Biochemist: The target is a Glyoxalase/Bleomycin resistance protein/Dioxygenase superfamily protein from Roseovarius tolerans: MLTFDPEQFRFHHIGVACRRIECEQRGWAALGYAPEGARFEDPLQGVAGIFMKGSGPRVELLEELPGSETLTPFLEVGTKMYHQAFEVPDLDRGMAHLQHYRAKALSPPKPAVAFGGRRVVFLMLPTRLIAELIEME

The starting binder is a nanobody: QVQLQESGGGLVQPGGSLRLSCAASGSTFSDYNMGWYRQPPGKQREWVATITDDGLTLYADSVKGRFAISRDNAKNTVYLQMNDLKPEDTAVYYCNAWSASDDSWGQGTQVTVSS

The two are predicted to dock like this:
């Protein structure tokens, strides 16, 4: 059994599926959130995004790039906050830990524009929670 | 534990269609998330599609728009409709049923896409 200290999962953000970031930003601004950094586009992940920071958890607002269906399943059922993301010091060990708890990876690890090319991976736990793991530098 | 039996594999020409079925027995099927995986010749098993116990569907990028996963809880069966098949879809296809307490696999069914 691989050992991995769960305290090494460092919360980063909640992922929010949007039809349009601009409209979603107005709702979050009403809660006192403000943009954190610039809008980014990630063709590999099929999304555009922006982070917002306020008195609650950091959020990542995401919309589909043209031709992408990455967010379509969540948008169709009305799920907005569809994943939680954590930084981990060792991506492979973090994955193995979650897989020991029967999580299933939804892709191999891929570089992410939002994190300067650091690798990310999405896993679904049996209870349908989607966790994003972000490789630390 | 649930027991799984795949069917519907075979030989098909590029551009053709095939429908895989996976029949489940031995447990309450409606409690399981279901998935399809495939193992191409000489490669590791890779994720293809998932349908959750409440019907959310997710697909690997390589099959989006061509494959459709569905389930029929009354028949304890999950399906994979495969359209516009390509030679790179050639693989043994495995059904997976998983929950917090169980992670069960079928024996696999061969899909060969060749002209």
């Amino acid at each position: 059994m691989l050992t991995f200290d769960p305290e090494q999962f460092r919360f980063h953000h909640i992922g929010v599926a949007c039809r349009r970031i601009e409209c979603e930003q107005r709702g979050w601004a009403a809660l006192g959130y403000a943009p954190e950094g610039a809008r980014f586009e990630d063709p590999l992940q099929g999304v555009a995004g922006i982070f917002m920071k306020g008195s609650g958890p950091r959020v990542e607002l995401l919309e589909e790039l043209p031709g992408s269906e990455t967010l379509t399943p969540f948008l169709e059922v009305g799920t907005k906050m569809y994943h939680q993301a954590f930084e981990v010091p060792d991506l492979d060990r973090g994955m193995a830990h979650l897989q020991h708890y029967r999580a299933k990876a939804l892709s191999p690890p891929k570089p992410a524009v939002a994190f300067g090319g650091r690798r990310v991976v999405f896993l679904m736990l049996p209870t349908r929670l989607i966790a994003e793991l972000i490789e630390m530098e | 534990q649930v027991q799984l039996q795949e069917s519907g594999g075979g030989l098909v020409q590029p551009g053709g269609s095939l429908r895989l079925s996976c029949a489940a027995s031995g447990s309450t099927f409606s409690d399981y998330n279901m998935g399809w995986y495939r193992q191409p010749p000489g490669k590791q098993r890779e994720w293809v599609a998932t349908i959750t116990d409440d019907g959310l569907t997710l697909y690997a990028d390589s099959v989006k728009g061509r494959f459709a996963i569905s389930r029929d809880n009354a028949k304890n069966t999950v399906y994979l409709q495969m359209n516009d098949l390509k030679p790179e879809d050639t693989a043994v296809y495995y059904c997976n049923a998983w929950s917090a307490s169980d992670d069960s696999w079928g024996q696999g069914t061969q899909v060969t896409v060749s002209s």

Where do they meet?

Structural biologist: The structures and binding effects we discuss are model predictions, not experimental findings. Numbering runs sequentially along each chain, without an antibody scheme.

The site combines hydrophobic patches with positive charges. The binder's Asp53 and Asp54 form salt bridges with target Arg128, Asp61 with Lys110, and Asp103 with Lys104. Binder Trp47, Leu56 and Leu58 together cover target Pro73, Phe74 and Leu106, while Thr52 lies against target Met124 and Arg128. In CDR3, Trp98 rests on target Lys104, Met124, Leu125 and Pro126, and Ala100 makes a backbone hydrogen bond to target Arg102. In CDR1, Asn33 hydrogen-bonds to the backbone of target Pro126.

Biochemist: Taking that nanobody as the working design, what does S99N/S101D do?

Structural biologist: Predicted binding is essentially unchanged. Before and after, both CDR3 positions only graze target Arg102, with 99 also near Pro126. The added negative charge finds no salt bridge, and neither change is kept.

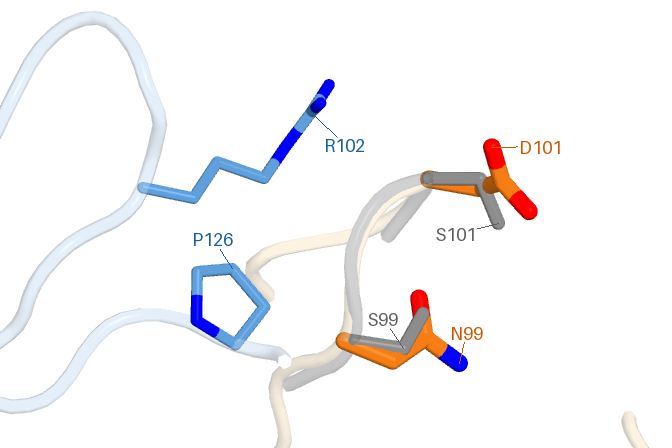
S99N/S101D beside target Arg102 and Pro126, with old side chains gray, new ones orange and target residues blue. These views use one predicted model apiece and draw its polar contacts as dashes; only those that persist from model to model count as bonds in the text.

Biochemist: What about W98F/S99G?

Structural biologist: This mutant is far inferior by the score, and cannot be placed reliably on the target. Phenylalanine offers less packing surface than Trp98, and glycine may loosen CDR3, but their effects cannot be separated here.

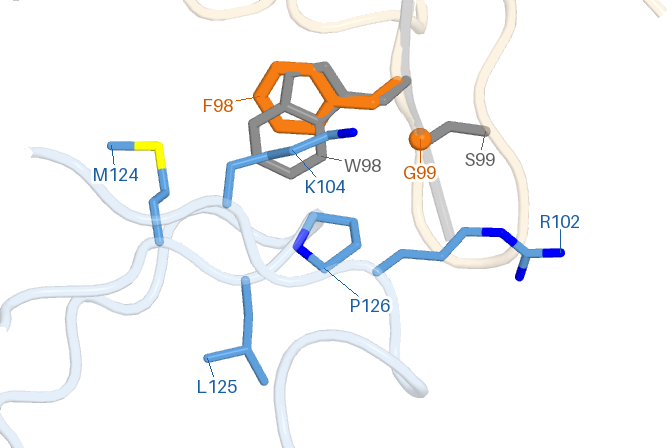
W98F/S99G overlaid on the working design's pose, near target Lys104, Met124 and Pro126.

Biochemist: And N33S/A100P?

Structural biologist: Predicted binding is greatly reduced, with no dependable arrangement of the complex. Serine may fall short of the target Pro126 backbone, while proline constrains the binder backbone where it bonded to target Arg102.

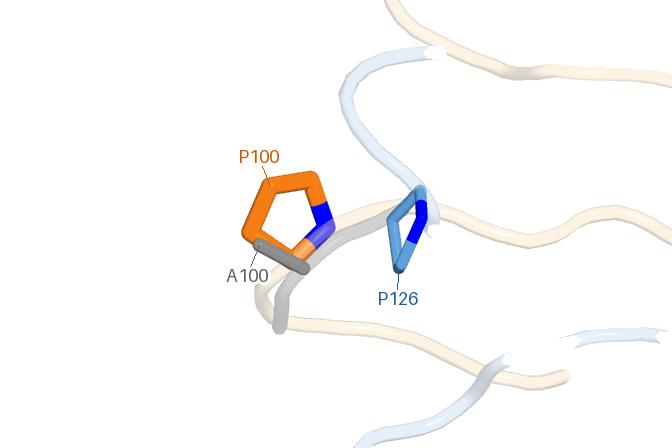
A100P overlaid on the working design's pose, beside target Pro126.

Biochemist: How does T52Y/S99F fare?

Structural biologist: It is predicted to bind much more weakly, and its position is uncertain. Thr52 fits against target Met124 and Arg128, where tyrosine may be too bulky. Phenylalanine at 99 could also crowd the interface.

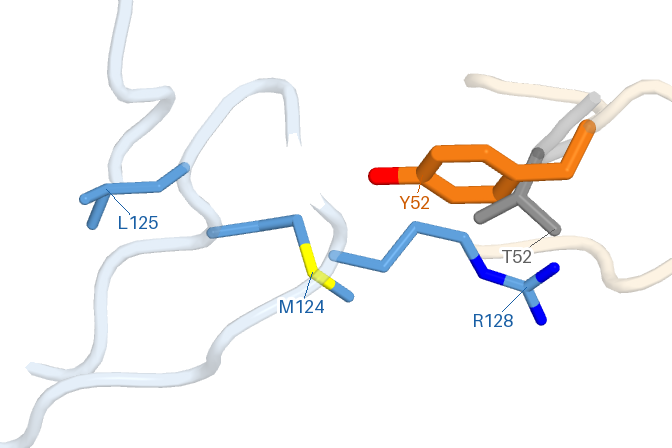
T52Y with target Met124, Leu125 and Arg128.

Biochemist: What happens with D53E/L56D?

Structural biologist: Predicted binding is sharply reduced, leaving no trustworthy contacts to inspect. Glutamate lengthens the side chain paired with target Arg128, and aspartate puts a charge where leucine covered target Pro73, plausibly a poor match for that nonpolar ring.

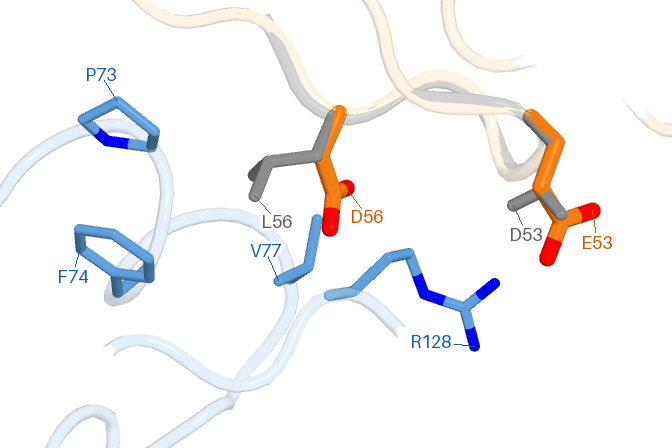
D53E/L56D overlaid on the working design's pose, near target Pro73, Phe74 and Arg128.

Biochemist: And N33L/W98V?

Structural biologist: The score is about level, so the working design stays. Leu33 trades the hydrogen bond for packing against target Met124, Pro126 and Arg128. Val98 touches only target Arg102 and Lys104, and binder Asp103 gains contact with Arg102. Leucine may compensate by covering surface that tryptophan vacates.

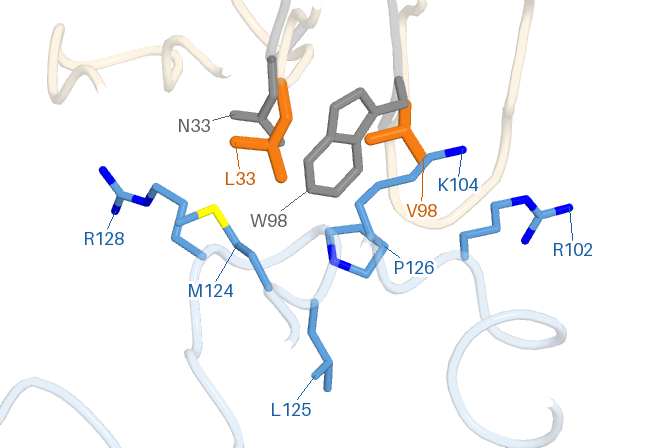
N33L/W98V among target Arg102, Lys104, Met124, Pro126 and Arg128.

Biochemist: What does D102A/D103Y give?

Structural biologist: Much weaker predicted binding, without a reliable placement. Binder Asp102 hardly reaches the target, but Asp103 pairs with target Lys104. Removing both acids beside a basic patch is the likely cost.

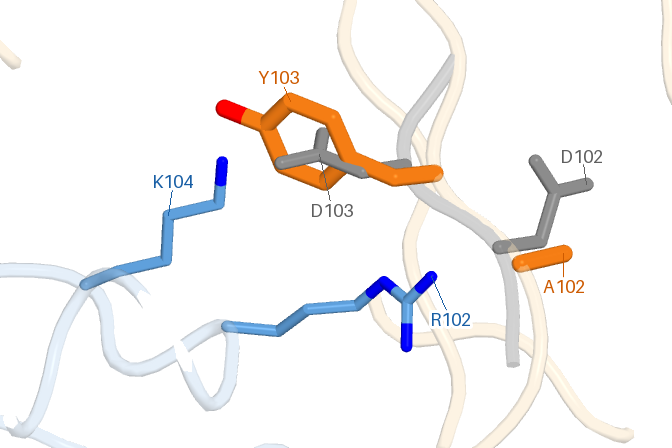
D102A/D103Y overlaid on the working design's pose, beside target Arg102 and Lys104.

Biochemist: How about W98N/A100V?

Structural biologist: This mutant is predicted to bind more tightly and becomes the working design. Asn98 gives up tryptophan's contacts with target Met124, Leu125 and Pro126, stays against Lys104, and hydrogen-bonds to the backbone of Arg102. Val100 keeps the backbone bond that alanine made to that arginine. The new polar contact may help, or branched valine may steady the loop.

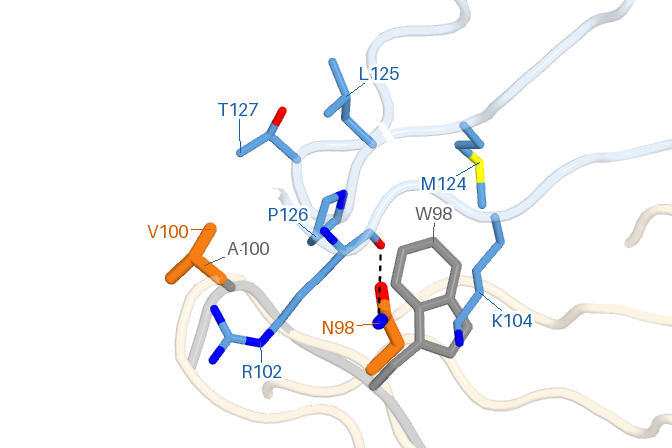
W98N/A100V with target Arg102, Lys104 and Met124 through Thr127.

Biochemist: From there, what does N98Q/D103E do?

Structural biologist: It is far inferior by the score, and no convincing complex emerges. Each side chain keeps its chemistry but grows by a carbon, which may misalign the interactions with target Arg102 and Lys104.

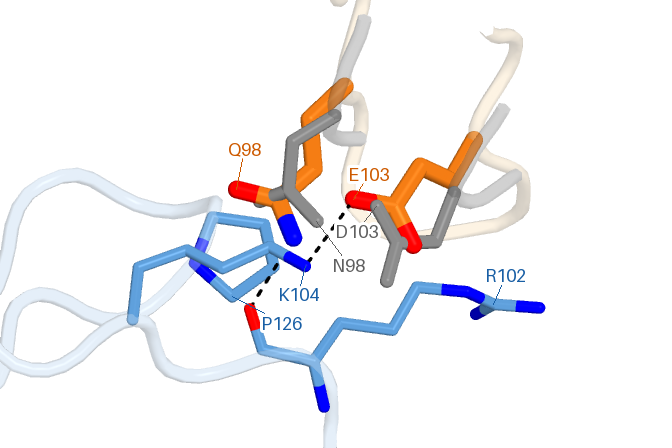
N98Q/D103E near target Arg102, Lys104 and Pro126.

Biochemist: And S101T/D103E?

Structural biologist: Predicted binding is greatly reduced. Yet Glu103 keeps the salt bridge to target Lys104, and Thr101 still skims target Arg102. Lys104 loses binder Asn98 and meets Tyr37 instead, binder Ser99 gains a backbone bond to Arg102, and Val100 reaches target Thr127. These contacts do not explain the loss, though D103E, shared with the previous mutant, is a suspect.

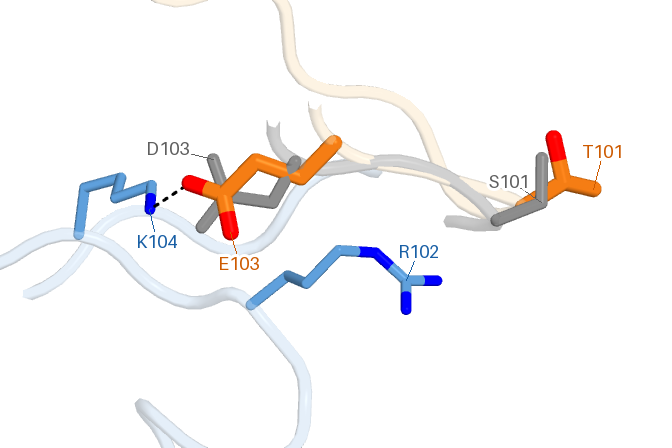
S101T/D103E beside target Arg102 and Lys104.

Biochemist: What about D54S/L56M?

Structural biologist: Predicted binding is about the same, and neither change is kept. Ser54 loses the salt bridge and packing with target Arg128, while flexible Met56 reaches target Phe74 as well as Pro73. The effects may cancel, or both may be small.

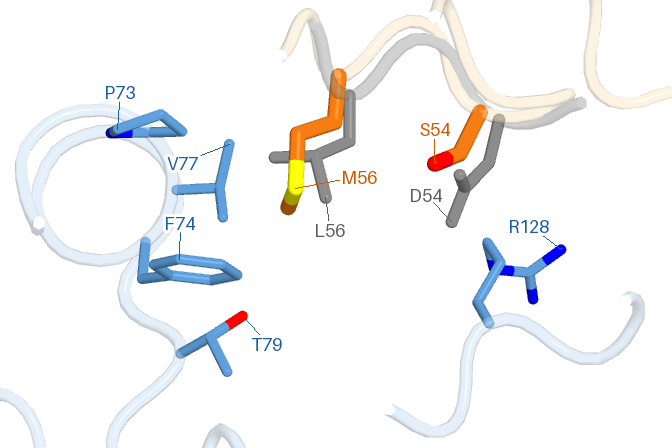
D54S/L56M near target Pro73, Phe74 and Arg128.

Biochemist: How does D54N/N98F fare?

Structural biologist: Predicted binding is improved, and both changes enter the working design. Asn54 stays against target Arg128 without the salt bridge. Phe98 loses the hydrogen bond to target Arg102 but contacts Pro126 as well as Lys104. An aromatic ring plausibly suits proline and lysine's hydrocarbon stem, although neither change is isolated. Phenylalanine is evidently acceptable here, so the W98F/S99G result may reflect the glycine or other sequence differences.

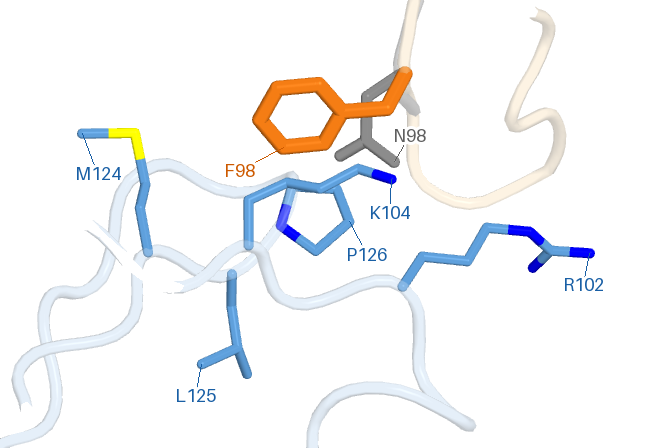
N98F among target Arg102, Lys104 and Met124 through Pro126.

Biochemist: What happens with D53W/F98W?

Structural biologist: It is predicted to bind far more weakly. Trp53 loses the salt bridge and scarcely meets target Arg128, though binder Asn54 gains a hydrogen bond there. Trp98 adds packing and a hydrogen bond to the backbone of target Arg102, which binder Asp103 no longer lies against. The added contacts apparently cannot offset the losses.

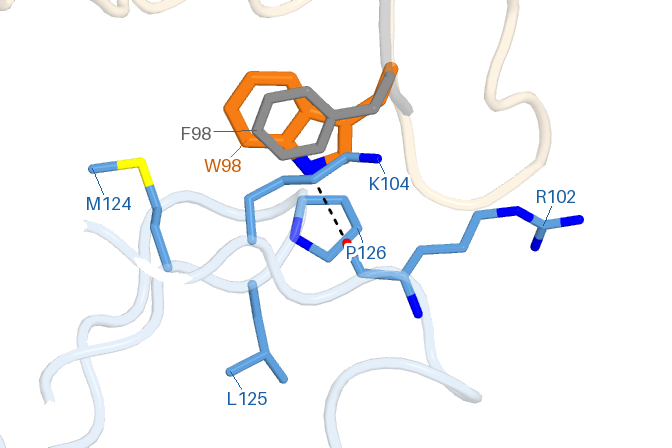
F98W with target Arg102, Lys104 and Met124 through Pro126.

Biochemist: And N33W/S101K?

Structural biologist: The mutant is much inferior by the score, with its placement unresolved. Tryptophan may be too large where Asn33 bonded to target Pro126, and lysine brings positive charge near target Arg102.

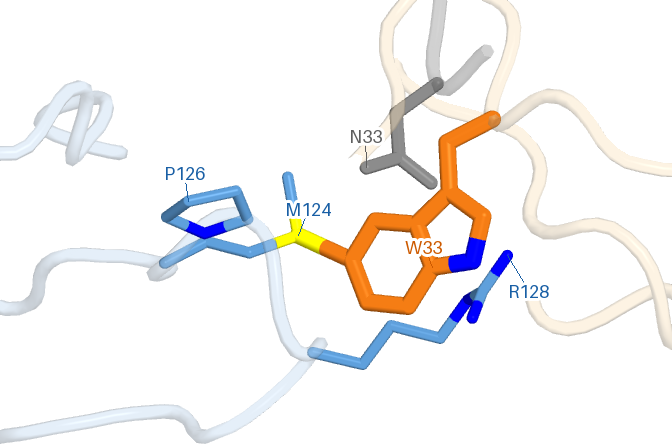
N33W beside target Met124, Pro126 and Arg128.

Biochemist: What does T28D/V100A do?

Structural biologist: Predicted binding is reduced. Position 28 has no consistent target contact either way, and Ala100 keeps the backbone bond to target Arg102, so the contacts offer no explanation. A benefit from valine would fit, but Asp28 could also be responsible.

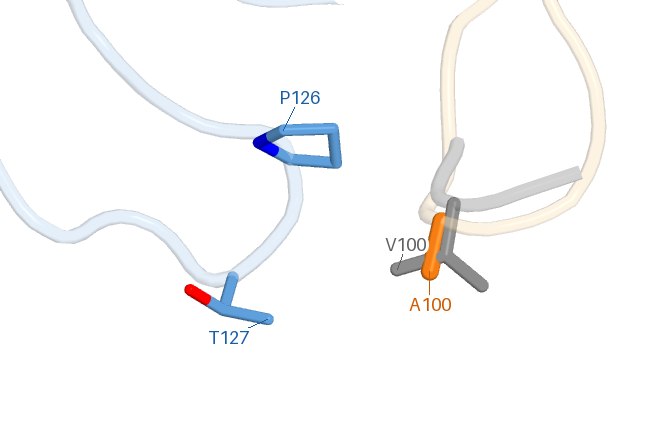
V100A near target Pro126 and Thr127.

Biochemist: How about T57Y/D103S?

Structural biologist: Predicted binding falls steeply, and the complex is poorly defined. Serine cannot replace Asp103's salt bridge to target Lys104, a likely cause. Tyrosine also adds bulk where Thr57 only brushed target Pro73.

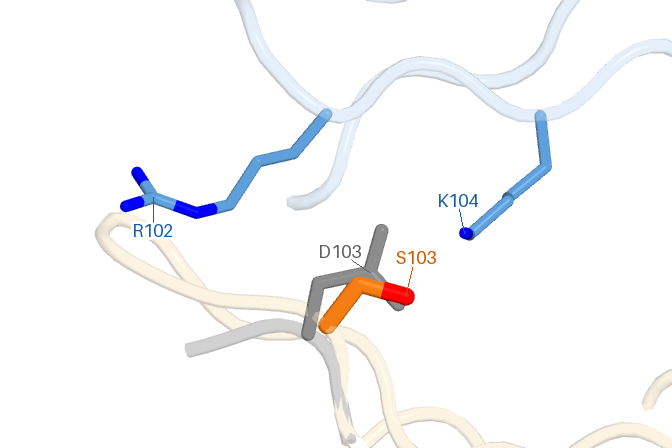
D103S overlaid on the working design's pose, beside target Arg102 and Lys104.

Biochemist: And D53S/F98W?

Structural biologist: Predicted binding is roughly unchanged, so the working design stands. Ser53 replaces the salt bridge to target Arg128 with a hydrogen bond. Trp98 adds contact with target Met124 and Arg102, bonding to the latter's backbone, while binder Asp103 loses its Arg102 packing. This mutant differs from D53W/F98W only at 53, which ties that large loss to Trp53. A small polar partner probably suits Arg128 better than a bulky ring.

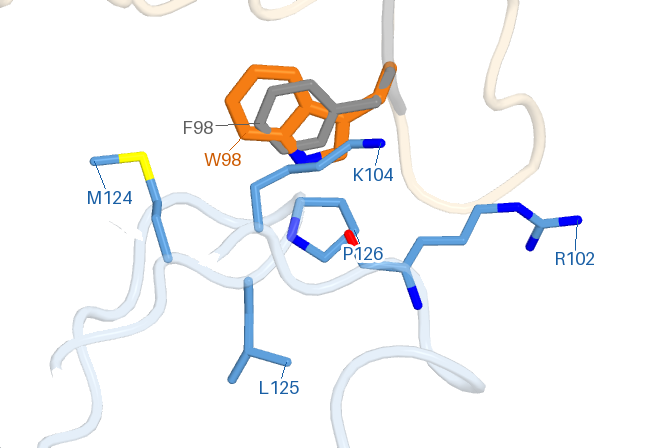
F98W among target Arg102, Lys104 and Met124 through Pro126.

Biochemist: What does S99G/S101R give?

Structural biologist: It is inferior by the score. Gly99 stays at the fringe of target Arg102 and Pro126, and Arg101 actually gains a backbone bond to Arg102. Loop flexibility or repulsion between the arginines may outweigh that bond.

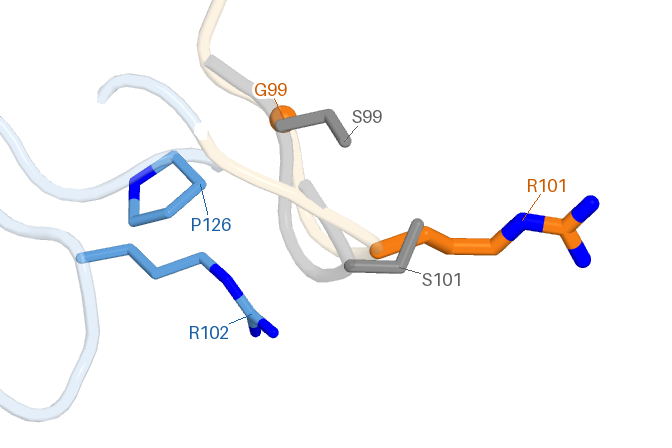
S99G/S101R beside target Arg102 and Pro126.

Biochemist: Which design comes out best overall?

Structural biologist: The one carrying D54N/W98F/A100V relative to the start: QVQLQESGGGLVQPGGSLRLSCAASGSTFSDYNMGWYRQPPGKQREWVATITDNGLTLYADSVKGRFAISRDNAKNTVYLQMNDLKPEDTAVYYCNAFSVSDDSWGQGTQVTVSS

It is predicted to bind much more tightly than the starting nanobody, with moderate confidence in the modelled interface.

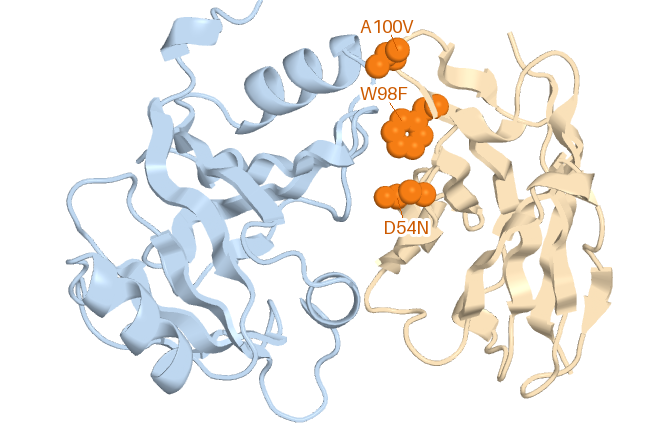
The whole final complex, with the target pale blue, the binder pale orange and side chains that differ from the start as orange spheres.

Biochemist: So what does this target want from a binder?

Structural biologist: The predictions favor nonpolar packing bordered by short acidic or polar side chains, though paired changes leave most individual roles inferred. Binder Asp103 against target Lys104 looks especially important: every mutant replacing it fares far worse, even with glutamate. Target Arg128 accepts aspartate or serine at binder position 53, while 54 needs no charge.

In CDR3, the favored combination is Phe98 against target Lys104 and Pro126, with Val100 bonding through the backbone to Arg102. Position 98 accepts several side chains, depending on the accompanying changes. Binder Leu56 and Leu58 cover target Pro73 and Phe74, and methionine is tolerated at 56. The contacts of binder Trp47, Leu58 and Asp61 persist, but no mutant tests them.

The predictions argue against large aromatics at binder positions 33, 52 and 53, an acid at 56, glycine at 99, proline at 100 and positive charge at 101.